Interviewer: The starting design is a 66-residue minibinder against an HPt domain-containing protein from unclassified Candidatus Omnitrophota.

Target sequence: MLLKKEGPMSEEVIDVPEFLERVQDDKELLFELLDIFVGDYRGKRKSLGEAIKKNDYEEVRMIAHSLKGASGNVSAKALRQTFIKIEEMRKQNDYTGAEETLKTMDQRFEELLKRISVLKEELK

Starting binder: RTIEKLKEFGEENDTFLYLIFKILNRISELKKKEAGEENKEIHEELDEMLIEAMEEVVDQYYKELQ

Structure prediction before any mutation:
Amino acid sequence: MLLKKEGPMSEEVIDVPEFLERVQDDKELLFELLDIFVGDYRGKRKSLGEAIKKNDYEEVRMIAHSLKGASGNVSAKALRQTFIKIEEMRKQNDYTGAEETLKTMDQRFEELLKRISVLKEELK
Amino acid sequence: RTIEKLKEFGEENDTFLYLIFKILNRISELKKKEAGEENKEIHEELDEMLIEAMEEVVDQYYKELQ
């Protein structure tokens, strides 16, 4: 009941309480997982853009699904919403706004990088 | 036994699966530490639980991809 009042516009860059609970307060593991995700995102973001340009919708689906799953594991909820949006475009077979979504995605990723830097200081 | 195969599988297939493996394996290792190195029966049980959990995650992931 109460969870429905938070709405998607309040998504965190990283849901730190959720992530800490998932890794049982293991801060070293938390940052290791973030490092793995960041590296994977950089490669897949490039592939996603190429797949959209080629209208390779099966590749778009596979990449978006993988990124959605991975971002969930590191509780990167704001960025995750952009992957969900790409998946919705595939389901509806309507890629209007794909470039705008990629621009938002780039912005959310920059926010993620900044949040990781701040978090490293906060969890020392 | 097959824990190393699961690690290699996660590394070769998808980052989501690899991240899940690292989380579950760390939890399993912490429980093994709590049980003590001589408690081989619990260590084997924890290994089996990790394998079963990963098999379920892999199956669900690929079902959702379809």
């Amino acid at each position: 009941m109460l969870l429905k009042k938070e709405g998607p516009m309040s998504e965190e860059v990283i849901d730190v309480p959720e992530f800490l609970e998932r890794v049982q307060d293991d801060k070293e593991l938390l940052f290791e997982l973030l490092d793995i995700f960041v590296g994977d995102y950089r490669g897949k973001r490039k592939s996603l853009g190429e797949a959209i340009k080629k209208n390779d919708y099966e590749e778009v689906r596979m990449i978006a699904h993988s990124l959605k799953g991975a971002s969930g594991n590191v509780s990167a909820k704001a960025l995750r919403q952009t992957f969900i949006k790409i998946e919705e475009m595939r389901k509806q077979n309507d890629y209007t706004g794909a470039e705008e979504t990629l621009k938002t995605m780039d912005q959310r990723f920059e926010e993620l990088l900044k949040r990781i830097s701040v978090l490293k200081e906060e969890l020392k | 036994r097959t824990i190393e195969k699961l690690k290699e599988f996660g590394e070769e297939n998808d980052t989501f699966l690899y991240l899940i493996f690292k989380i579950l394996n760390r939890i399993s290792e912490l429980k093994k530490k709590e049980a003590g190195e001589e408690n081989k029966e619990i260590h084997e049980e924890l290994d089996e639980m990790l394998i079963e959990a990963m098999e379920e995650v892999v199956d669900q992931y690929y079902k959702e991809l379809q």

How does the binder sit?

Designer: Every structure and binding effect here is a computational prediction, not a measurement. The binder's second helix lies across the target's helices, with Phe16, Tyr18, Leu19, Ile20 and Ile23 against a patch that includes target Leu33, Ile36, Ala70 and Asn73. From the binder's third helix, Tyr61 and Leu65 reach target His65.

Interviewer: What happens with Thr15Ser and Tyr18Gln in the binder?

Designer: Predicted affinity falls sharply. Thr15 hydrogen-bonds to target Asp40 and Tyr18 rests on target Ile36, but the mutant cannot be placed reliably. Losing nonpolar surface may matter, though neither edit is isolated.

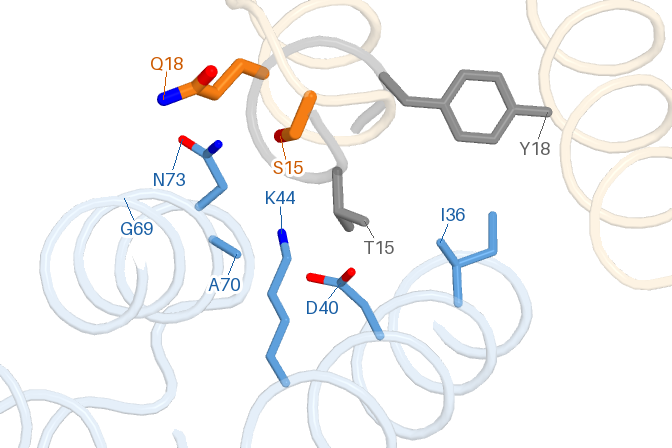
Thr15Ser and Tyr18Gln near target Ile36 and Asp40, with old side chains gray, new ones orange and target residues blue. The close-ups each come from a single predicted structure, whose polar contacts are dashed; the text follows the consensus of the predictions, so the two can differ.

Interviewer: What about Asp14His with Ile23Trp?

Designer: The pair is predicted to be very harmful. Asp14 hydrogen-bonds to target Ser66, and Ile23 sits against target Arg22 and Leu33. Tryptophan may be too bulky there, but the mutant's position is too uncertain to tell.

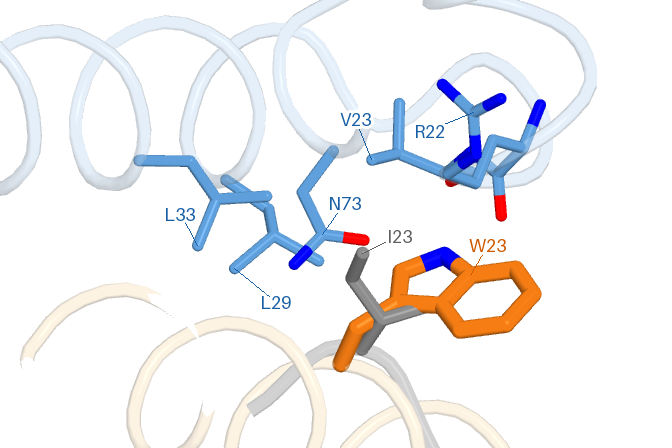
Ile23Trp, laid onto the earlier design's pose, near target Arg22 and Leu33.

Interviewer: And Leu19Thr with Ile23Trp?

Designer: Predicted affinity decreases greatly. Leu19 nestles among target Leu33, Ile36, Ala70 and Asn73, a site that small, polar threonine would probably fill poorly. No dependable arrangement emerges, and the tryptophan could also be responsible.

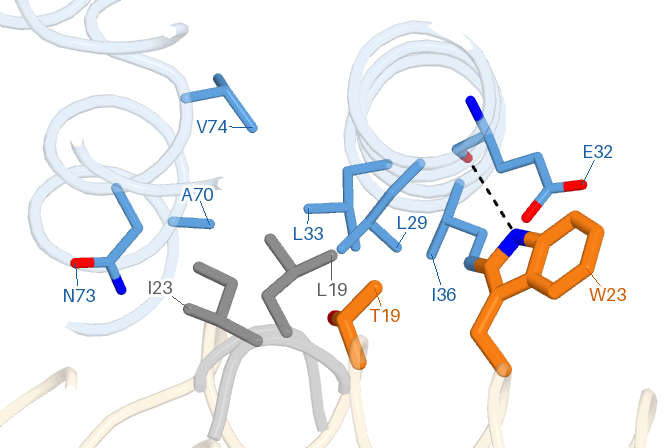
Leu19Thr and Ile23Trp near target Leu33, Ile36, Ala70 and Asn73.

Interviewer: How do Thr15Ile and Tyr61Gln fare?

Designer: Together they are predicted to be harmful. Isoleucine has no hydroxyl to offer target Asp40, and glutamine has no ring to lay on target His65. Either loss could matter, and the new contacts are uncertain.

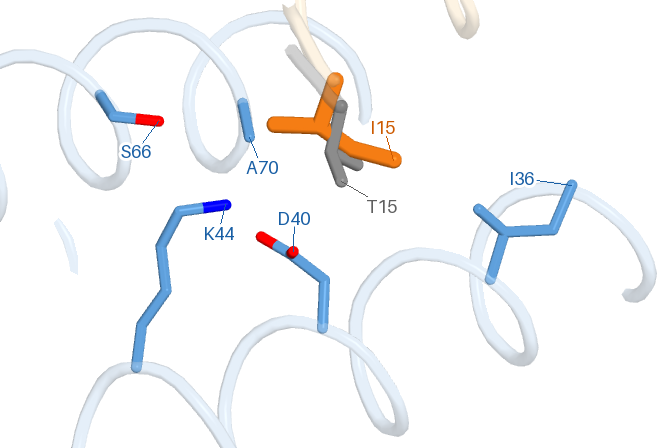
Thr15Ile near target Ile36, Asp40 and Lys44.

Interviewer: What of Leu19Tyr with Ile23Tyr?

Designer: Predicted affinity falls steeply. Both original side chains meet target Leu33, and two rings may crowd that area, although the mutant has no trustworthy placement. The start remains the best design so far.

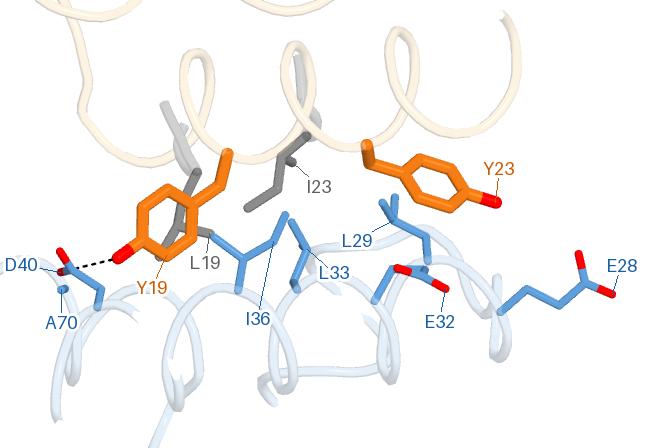
Leu19Tyr and Ile23Tyr near target Leu29, Leu33 and Ile36.

Interviewer: What does Lys5Glu do?

Designer: Predicted affinity rises, and the edit is carried forward. Neither residue at this position in the binder's first helix holds a contact with the target, so contacts do not explain the gain.

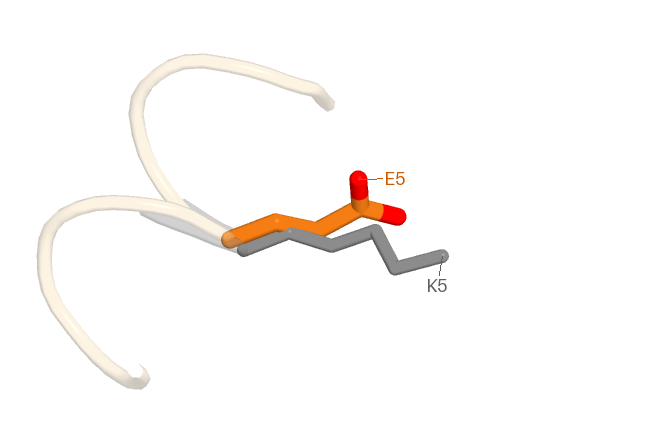
Lys5Glu, with no target residue close enough to draw.

Interviewer: And Ile20Ser?

Designer: Predicted affinity increases greatly, making this the best design so far. Isoleucine only leans on target Asn73, whereas serine hydrogen-bonds to it. Binder Ile23 now reaches that asparagine too, and binder Tyr61 meets target Ser66. A small hydroxyl side chain plausibly suits the polar amide and lets the helices settle closer.

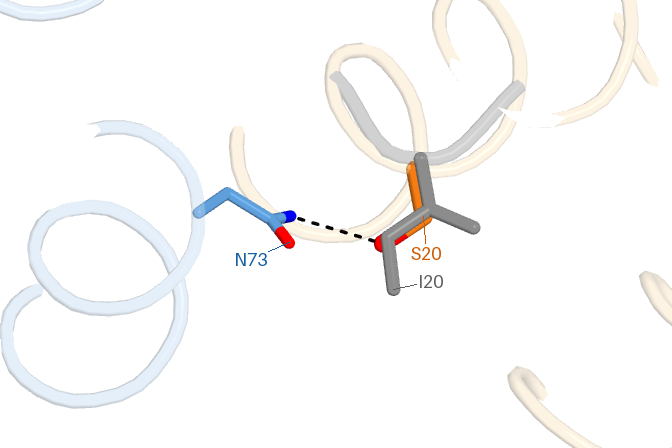
Ile20Ser beside target Asn73.

Interviewer: What comes of Tyr61Leu?

Designer: It is predicted to be very harmful. Tyr61 lies against target His65 and Ser66, with a backbone hydrogen bond to the histidine, which leucine merely grazes. Other contacts shift, and binder Leu65 loses its backbone hydrogen bond to target Arg61. The long aromatic side chain seems to steady the third helix on the target.

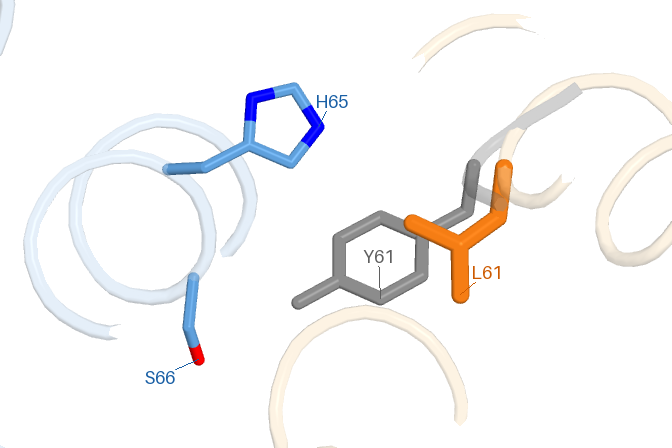
Tyr61Leu beside target His65 and Ser66.

Interviewer: How about Asp14Gln with Lys22Arg?

Designer: There is a large fall in predicted affinity. Glutamine keeps the hydrogen bond to target Ser66. Arginine keeps the salt bridge to target Glu32 but loses lysine's packing against that residue and target Ile36. The cause could be this looser fit or the loss of aspartate's charge.

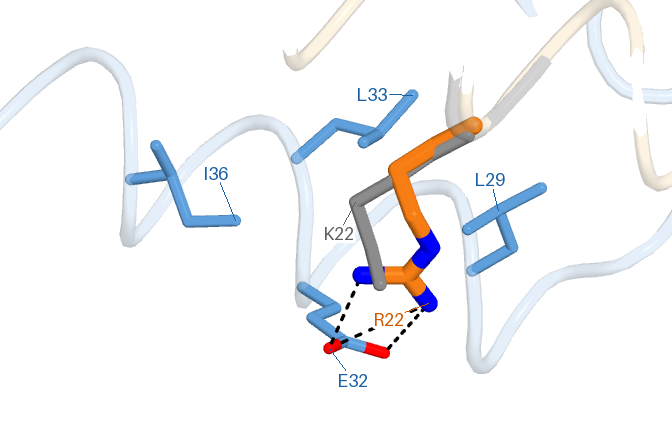
Lys22Arg near target Leu29, Glu32, Leu33 and Ile36.

Interviewer: And Leu30Val with Lys33Glu?

Designer: The pair is predicted to be helpful, and both join the best design so far. Valine touches target Gln24 as leucine does, and binder Arg26 now reaches it too. Binder position 33, further along the second helix, has no lasting contact either way. Neither edit can take the credit alone.

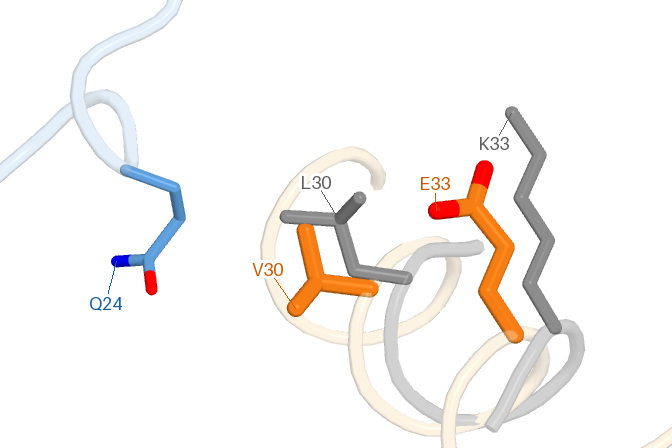
Leu30Val and Lys33Glu with target Gln24.

Interviewer: What do Arg26Glu and Tyr61Ala do?

Designer: Predicted affinity decreases sharply. Arg26 forms a salt bridge with target Asp26, while glutamate puts two negative charges close together. Alanine also gives up the tyrosine's hold on target His65 and Ser66. Both may contribute, despite a new hydrogen bond from binder Glu64 to target His65.

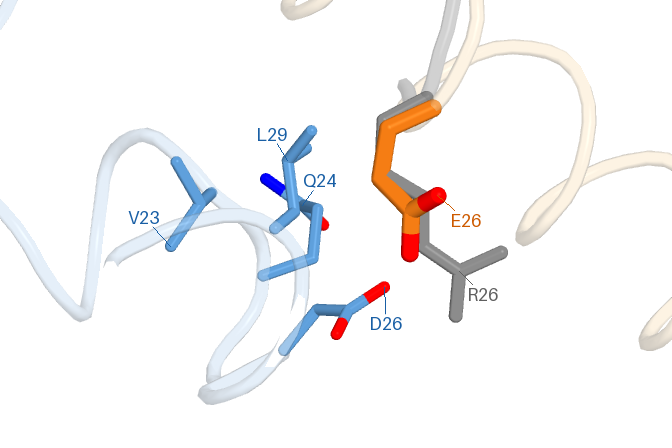
Arg26Glu near target Gln24, Asp26 and Leu29.

Interviewer: What about Leu19Arg?

Designer: That edit is predicted to be very harmful. The mutant's placement is unreliable, but the leucine's surroundings, including target Leu33, Ile36 and Ala70, are largely nonpolar. Burying a long, charged side chain there is probably costly.

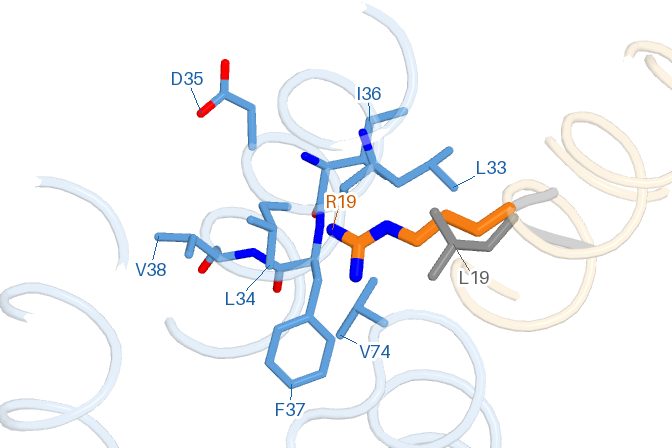
Leu19Arg, laid onto the earlier design's pose, near target Leu33, Ile36 and Phe37.

Interviewer: And Arg26Lys?

Designer: It is predicted to be harmless, with no clear gain, so arginine stays. Lysine preserves the salt bridge to target Asp26 and the contacts with target Gln24 and Leu29, suggesting that either long, positive side chain serves.

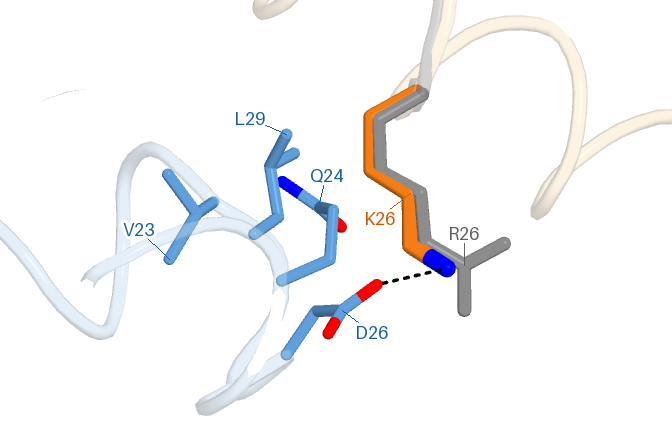
Arg26Lys near target Gln24, Asp26 and Leu29.

Interviewer: How does the mutant with Leu19Trp and Glu64Tyr fare?

Designer: Its predicted affinity falls a long way. Glu64 only brushes target His65, while Leu19 is well surrounded, so crowding by tryptophan is the likelier cause. With paired edits and no credible arrangement, that remains an inference.

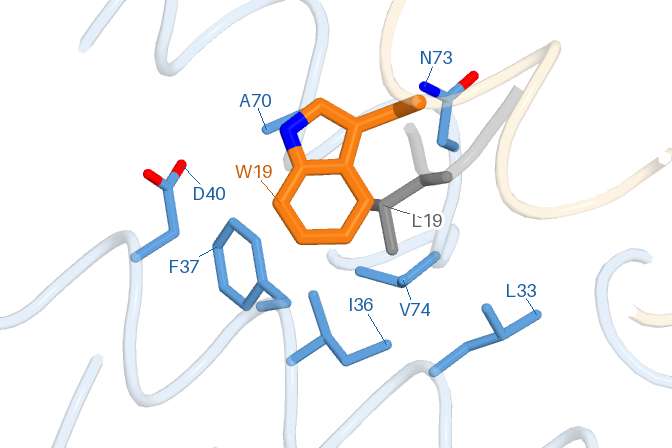
Leu19Trp near target Leu33, Ile36, Ala70 and Asn73.

Interviewer: What happens with Val30Gln?

Designer: Predicted affinity is about unchanged, and valine stays. Glutamine makes fainter contact with target Gln24, while binder Arg26 gains packing against target Asp26. This position appears tolerant.

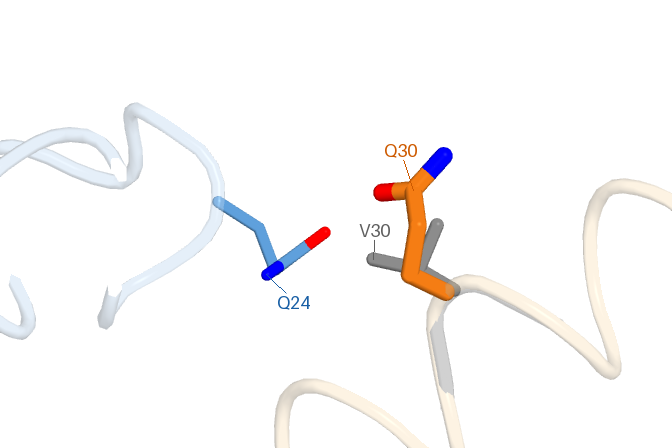
Val30Gln beside target Gln24.

Interviewer: And Asp14Tyr?

Designer: Predicted affinity decreases greatly. This loop position loses its hydrogen bond to target Ser66, and tyrosine finds no stable contact in exchange. Binder Lys22 also loses packing against target Glu32 and Ile36, so the bulky ring may disturb how the adjoining helix sits.

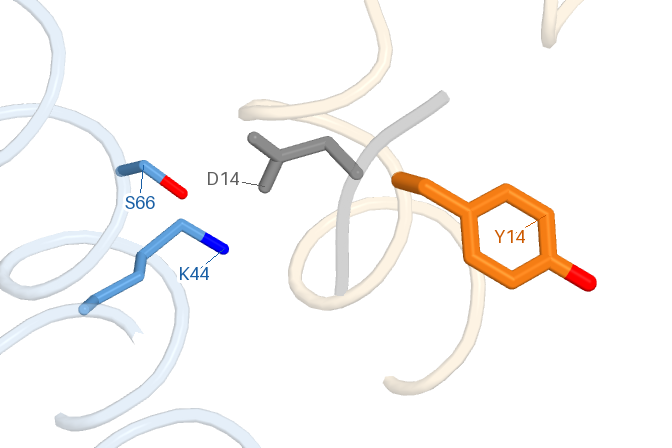
Asp14Tyr near target Lys44 and Ser66.

Interviewer: Which design is best overall?

Designer: The one carrying Lys5Glu, Ile20Ser, Leu30Val and Lys33Glu, whose predicted affinity is far above that of the start.

Its sequence: RTIEELKEFGEENDTFLYLSFKILNRISEVKKEEAGEENKEIHEELDEMLIEAMEEVVDQYYKELQ

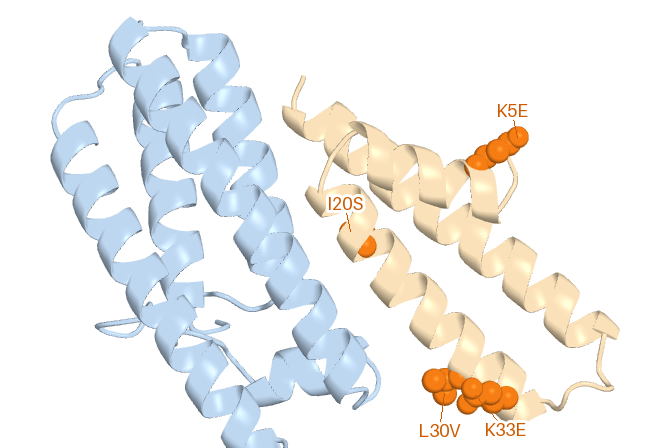
The whole final complex, with the target pale blue, the binder pale orange and side chains that differ from the start as orange spheres.

Interviewer: What does this target want from a binder?

Designer: The predictions favor a second helix with medium-sized aliphatic side chains, Leu19 and probably Ile23, on the patch around target Leu33, and a small, polar Ser20 facing target Asn73. Around these, they favor binder Asp14 bonding to target Ser66, aromatic Tyr61 on target His65, and arginine or lysine at binder position 26 opposite target Asp26.

Binder Thr15, Tyr18 and Lys22 look worth keeping, though the evidence comes from paired edits, and Phe16 and Leu65 make contacts but are untested. Glu5, and Val30 together with Glu33, are favored in the binder for less clear reasons.

The predictions argue against charge at binder position 19, large rings at 14, 19 or 23, smaller side chains at 61 and an acid at 26, though several of these cautions also rest on paired edits.